Engineer: What surface of the target does the binder cover?

Analyst: A mostly helical patch on a bacterial pseudouridine-5'-phosphate glycosidase, made of small and nonpolar residues, a short glycine loop and a few charges. The binder, an 87-residue minibinder, lays its beta strands across it. All structures and binding outcomes here are computed, not measured in a lab.

Engineer: The target sequence is: MLGPAKKVGEREIALAIAQHWSVGATTVSASLLLASRAGIGVFATGGIGGVHRDSHLHGDISADLGALAAHPVVTVCAGAKSFLDLPRTLEYLETLGVPVVGIGCNDFPAFTVHSSGLPIPARVENVEELCAYTQAHLALGRTGGILACVPVPLADSLDKNMIDAVIENALRATADAGIVGPGVTPHVLGAIAAATGGASVVANLSLARNNASVAAQLAVALTR

The starting binder is: MEVEEEEAGFLVELEGEFPEDFVELAKREIKKELSKRDPSDEDGSTHVYAKKMSEDEVVVYVGSTSLSKEEIREVVEEALESIERRR

Predicted structure:
Amino acid sequence: MLGPAKKVGEREIALAIAQHWSVGATTVSASLLLASRAGIGVFATGGIGGVHRDSHLHGDISADLGALAAHPVVTVCAGAKSFLDLPRTLEYLETLGVPVVGIGCNDFPAFTVHSSGLPIPARVENVEELCAYTQAHLALGRTGGILACVPVPLADSLDKNMIDAVIENALRATADAGIVGPGVTPHVLGAIAAATGGASVVANLSLARNNASVAAQLAVALTR
Amino acid sequence: MEVEEEEAGFLVELEGEFPEDFVELAKREIKKELSKRDPSDEDGSTHVYAKKMSEDEVVVYVGSTSLSKEEIREVVEEALESIERRR
Repeated sequence: MLGPAKKVGEREIALAIAQHWSVGATTVSASLLLASRAGIGVFATGGIGGVHRDSHLHGDISADLGALAAHPVVTVCAGAKSFLDLPRTLEYLETLGVPVVGIGCNDFPAFTVHSSGLPIPARVENVEELCAYTQAHLALGRTGGILACVPVPLADSLDKNMIDAVIENALRATADAGIVGPGVTPHVLGAIAAATGGASVVANLSLARNNASVAAQLAVALTR
Repeated sequence: MEVEEEEAGFLVELEGEFPEDFVELAKREIKKELSKRDPSDEDGSTHVYAKKMSEDEVVVYVGSTSLSKEEIREVVEEALESIERRR
């Protein structure tokens, strides 16, 4: 691996291959494309991208949402990243026809916070019910995926009011620094990490591990 | 010991059997080693957070540091040796 690593989304993959980019990370959108191409039906991530706050000014909507609609992969996640516009992210998923289902929960998780307070339309109680749902979805010939939401383990959840305040400050600081485009997400997450003294990073690790475990269980169930 | 760059810092995963006071000892010793090596820590701005994740795992986050991944590995290794010497 030579040169600086780049973050690659679904739209950049073909160019990265043609130009021999050094790739250090992929987005959810790129991962869903690659999983679909490899015949992999289940993917885990911490939190998806979505509609950014103030998107009416910049049109900043993550390619993750379109990729969820375009690839028959179940994505297990702790909702969307907490600094996003969560109500509009859910509305966008509804418009794209992406099912959003809670595993043992009625509310959309807010990443490192257990609940966003926003209801989601469907609930299953466990991996076996999720498996049955996934099988029915695919049997109908659906070519898009399912967003399967698992809240961060309660013991590792951060306080919603504290995180909401930290997010507002982090977004303001990012805007004041003139950071736009693909630099926004890493800068905001870094600012949140600093403001929580690292607690948000460890919560993210906890939810990512939990999501990977659920995804692995689903993958096993689907092969039976 | 695994060290990964995460959210403008480094996440360090430690496996083994740890004494009851290890989390607090690790935080203190790592911060002490950072103060020796990291110019950006002149004002105490680096963050060290630690949590026991399971019976045999502790996770440490080091943020707001100018050190490289390899330097962070050395910092943590030195801190662990210091903890062992106290035993």

The first design mutates the binder from E to Y at position 7, K to E at 51 and E to T at 57. Is binding lost?

Analyst: Yes, predicted binding declines sharply, and the binder has no reliable placement. In the starting design, loop residue E7 touches the target's L189, V201 and N204, while strand residues K51 and E57 form salt bridges with the target's D156 and R209. Losing that charge pairing may be the cause, but this design cannot separate the mutations.

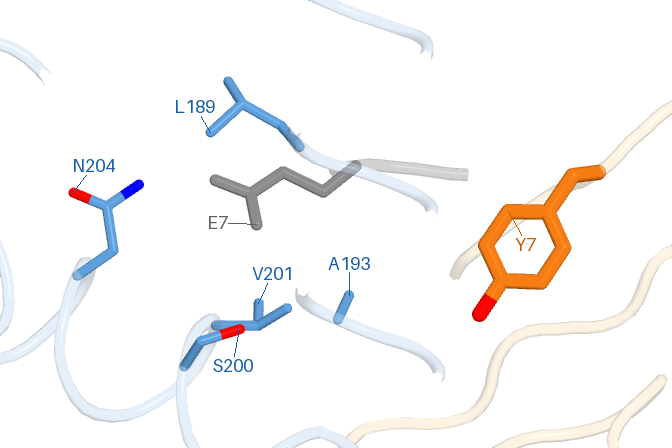
E to Y at position 7, overlaid on the earlier pose near L189, V201 and N204, with the old side chain gray, the new one orange and target residues blue. Each close-up shows one of several predicted models, with close polar atoms joined by dashes; the text goes by what most predictions agree on, which may be fewer bonds.

Engineer: Is the variant with A to G at position 8 a stronger or weaker binder than the starting design?

Analyst: Stronger, as predicted, so it becomes the running best. A8, in a binder loop, only grazes the target's G190, and glycine makes no lasting contact. The binder's E7 also loses its hydrogen bond to N204, and its H47 stops resting against A194. The contacts don't explain the gain, though glycine may let the loop settle more comfortably.

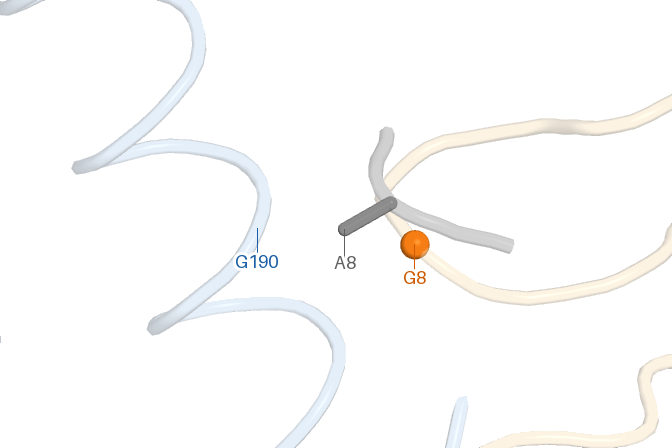
A to G at position 8, beside the target's G190.

Engineer: Would Y to L at position 49 compromise the binder's hold?

Analyst: Yes, the modelled hold weakens. Y49, on the third strand, covers the target's G198, A199 and V202. Leucine no longer reaches G198, and the binder's K51 loses a hydrogen bond that it makes in the running best to the backbone of A155. A broad ring probably covers these small target residues better than a branched chain.

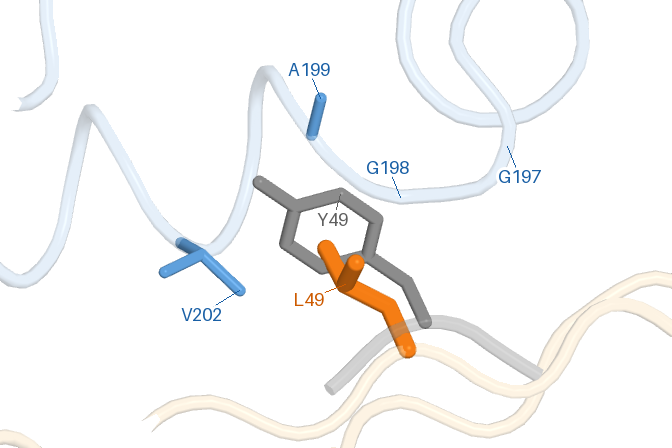
Y to L at position 49, with the target's G198, A199 and V202.

Engineer: Is binding lost with E to F at position 6?

Analyst: Yes, it is predicted to decline. E6, on the first strand, just brushes the target's V201. Phenylalanine sits firmly against it, and the binder's E7 regains its hydrogen bond to N204. The added contacts leave the decline unexplained.

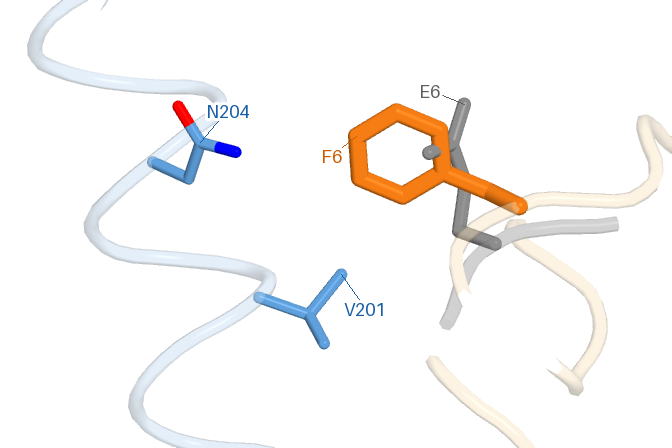
E to F at position 6, near the target's V201 and N204.

Engineer: With E to A at position 57, is the design stronger or weaker than the running best?

Analyst: Weaker, by prediction. E57, on the fourth strand, forms a salt bridge with the target's R209. Alanine is short and uncharged and keeps no regular contact with the target, so the missing charge pair is the likely cost.

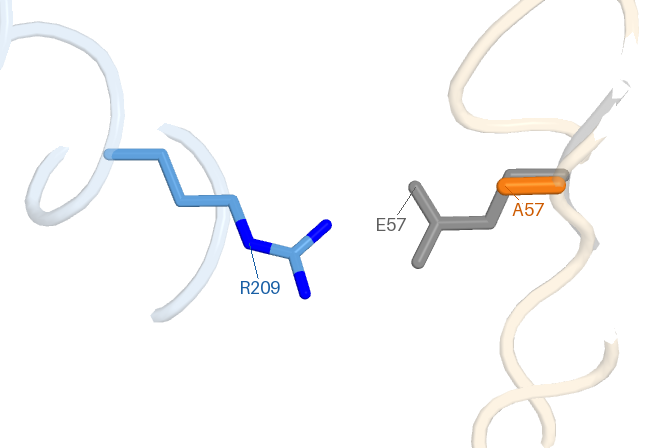
E to A at position 57, opposite the target's R209.

Engineer: Would E to Y at position 7, on its own, compromise the hold?

Analyst: Unlikely; the predicted hold stays about the same, and the running best stands. Like glutamate, tyrosine lies against the target's L189 and V201, and it adds a hydrogen bond to N204 without evident benefit. This suggests that the first design's collapse owes more to the mutations at 51 and 57.

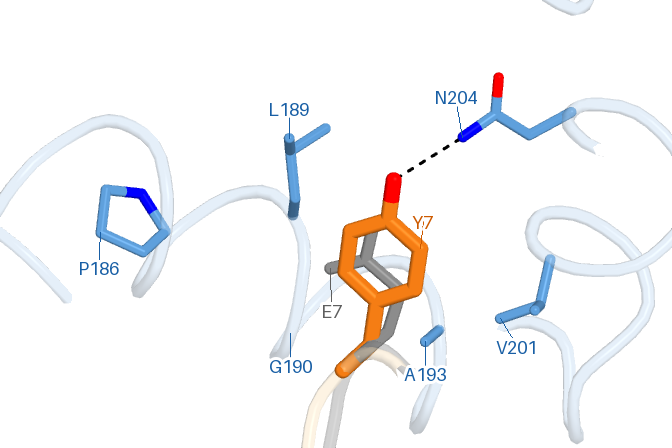
E to Y at position 7, with the target's L189, V201 and N204.

Engineer: Is binding lost with K to V at position 31, Y to L at 49 and Y to F at 61 together?

Analyst: Yes, computed binding falls steeply. Position 31, in the binder's first helix, stays clear of the target. On the fourth strand, F61 keeps the tyrosine's contacts with G198 and V201. L49, however, now touches only G198, and the binder's K51 loses its contacts with A155 and V202, although E7 regains its bond to N204. Leucine at 49 is unfavorable alone, but the further drop can't be assigned to any single mutation.

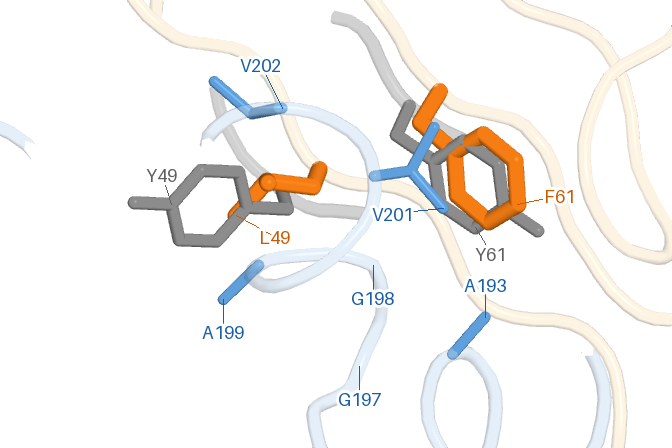
Y to L at position 49 and Y to F at 61, around the target's G198, A199, V201 and V202.

Engineer: Take S to E at position 35, M to L at 53 and S to D at 54. Stronger or weaker than the running best?

Analyst: Weaker, in the prediction. Positions 35, in the first helix, and 54, on the third strand, make no sustained target contact before or after. M53 lies against the target's V202 and S206, whereas leucine meets L205 instead. That shift is a plausible cause, though this design doesn't isolate it.

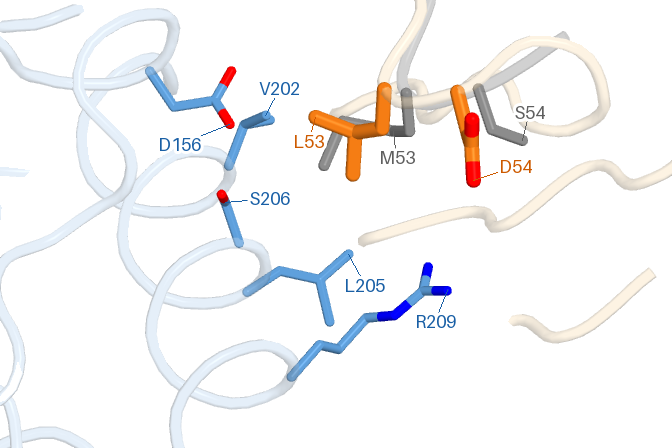
M to L at position 53 and S to D at 54, near the target's V202, L205 and S206.

Engineer: Would Y to E at position 61 compromise the hold?

Analyst: Yes, severely: the prediction no longer settles on a trustworthy complex. Y61 rests against the target's G198 and V201. Glutamate removes the ring and brings a charge to a nonpolar spot, where it would probably have to shed water with no positive partner in return.

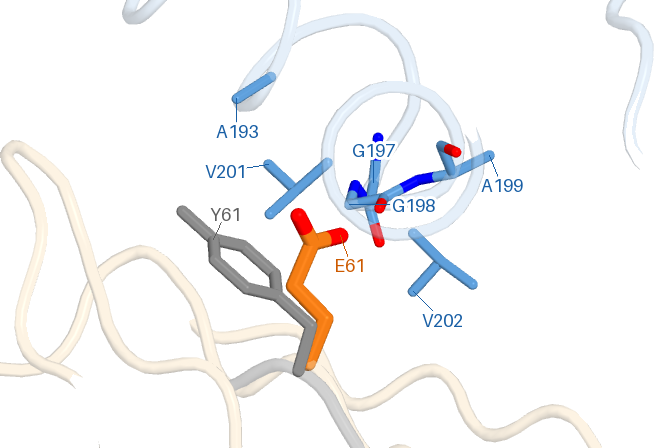
Y to E at position 61, overlaid on the earlier pose by the target's G198 and V201.

Engineer: Is binding lost with E to K at position 57?

Analyst: Yes, predicted binding declines. The salt bridge gives way to a positive lysine close to the target's positive R209. The binder's H47 regains contact with A194, but that apparently cannot offset trading attraction for repulsion.

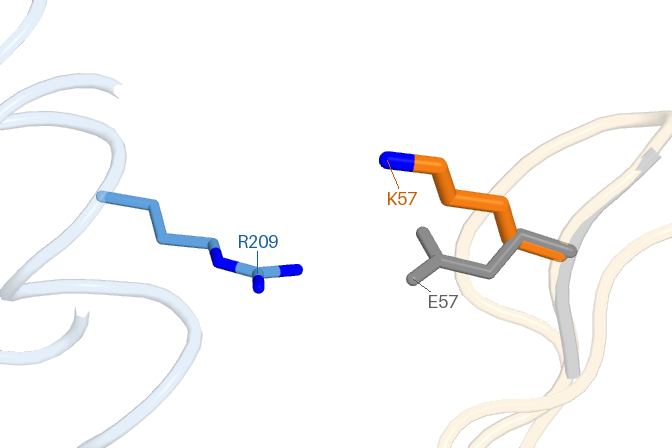
E to K at position 57, next to the target's R209.

Engineer: And is E to Q at position 57 stronger or weaker than the running best?

Analyst: It is predicted to be weaker. Glutamine is about the size of glutamate and still hydrogen bonds to the target's R209, but it is neutral. Together with alanine and lysine, it suggests that the negative charge itself matters here.

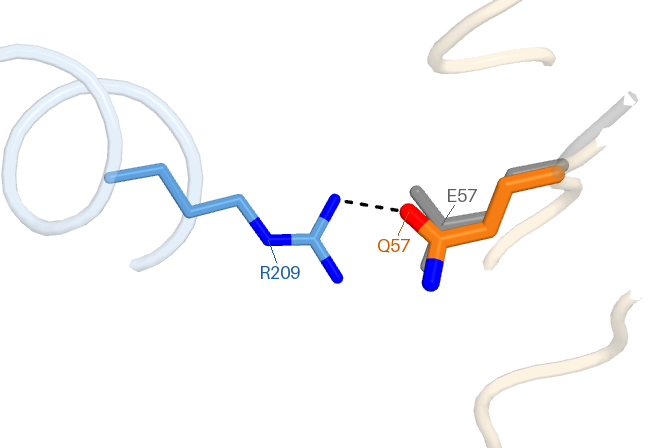
E to Q at position 57, facing the target's R209.

Engineer: Would M to L at position 53, by itself, compromise the hold?

Analyst: Yes, the computed hold loosens. The side chain again leaves the target's V202 and S206 for L205, so this mutation is enough for a decline without those at 35 and 54. Both residues are hydrophobic, but methionine's flexible, unbranched chain probably fits along this helix better.

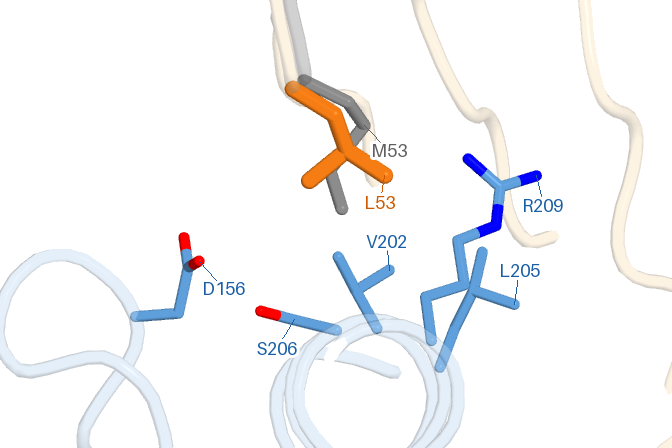
M to L at position 53, among the target's V202, L205 and S206.

Engineer: Is binding lost with K to T at position 51?

Analyst: Yes, predicted binding drops drastically, leaving no dependable binding arrangement. From the third strand, K51 pairs with the target's D156, hydrogen bonds to the backbone of A155 and lays its carbon chain against V202. Threonine has neither the reach nor the charge. Lysine's importance would also fit the first design, which puts glutamate here.

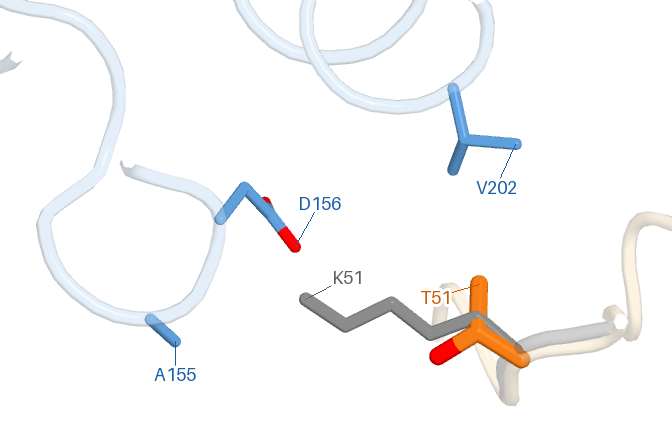
K to T at position 51, overlaid on the earlier pose near the target's A155, D156 and V202.

Engineer: Is H to F at position 47 stronger or weaker than the running best?

Analyst: Stronger, by prediction, and it takes over as the running best, with G8 retained. H47, on the third strand, touches the target's G197, while phenylalanine covers A194 as well. A larger, less polar ring seems to suit this spot where a target helix runs into the glycine loop.

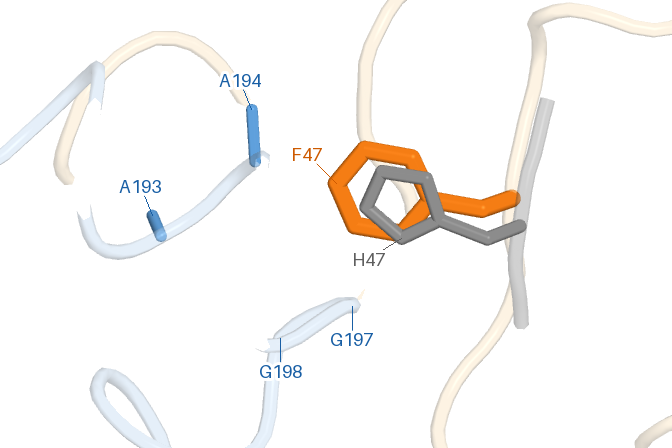
H to F at position 47, against the target's A194 and G197.

Engineer: Would E to R at position 6, E to D at 7 and F to Y at 47 compromise the hold?

Analyst: Unlikely; the modelled hold tightens, and all three are kept. R6 skims the target's L205 as well as V201, and D7 keeps the glutamate's contacts with L189 and V201. Y47 still covers A194 and G197 and adds hydrogen bonds to the backbone of A193 and A194. Its hydroxyl is an appealing explanation, but the gain belongs to the mutations as a group.

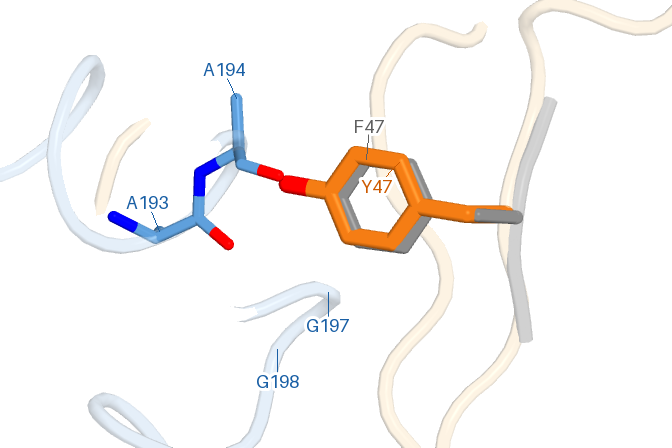
F to Y at position 47, with the target's A193, A194 and G197.

Engineer: Which design is best overall?

Analyst: That one, which carries R6, D7, G8 and Y47. It is predicted to bind far better than the starting design, with a confidently modelled interface.

Its sequence is: MEVEERDGGFLVELEGEFPEDFVELAKREIKKELSKRDPSDEDGSTYVYAKKMSEDEVVVYVGSTSLSKEEIREVVEEALESIERRR

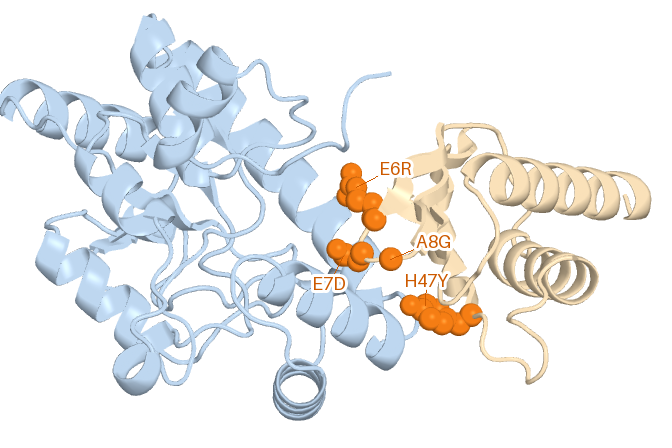
The whole final complex, with the target pale blue, the binder pale orange and the side chains that differ from the start as orange spheres.

Engineer: So what does this target want from a binder?

Analyst: The predictions favor aromatic rings over its small residues and glycine loop: tyrosine or phenylalanine at binder position 47, and tyrosine at 49 and 61. They favor matched charges on the flanks, with a long, positive lysine at 51 for the target's D156 and glutamate at 57 for R209. Methionine is preferred at 53, against V202 and S206, and glycine at 8, while position 7 is more tolerant. The binder's L11 and V59 also touch L205, and its E13 pairs with R209, but these go untested.

The predictions argue against leucine at 49 or 53, glutamate at 61, threonine at 51, a neutral or positive residue at 57, and phenylalanine at 6, even though it adds contact.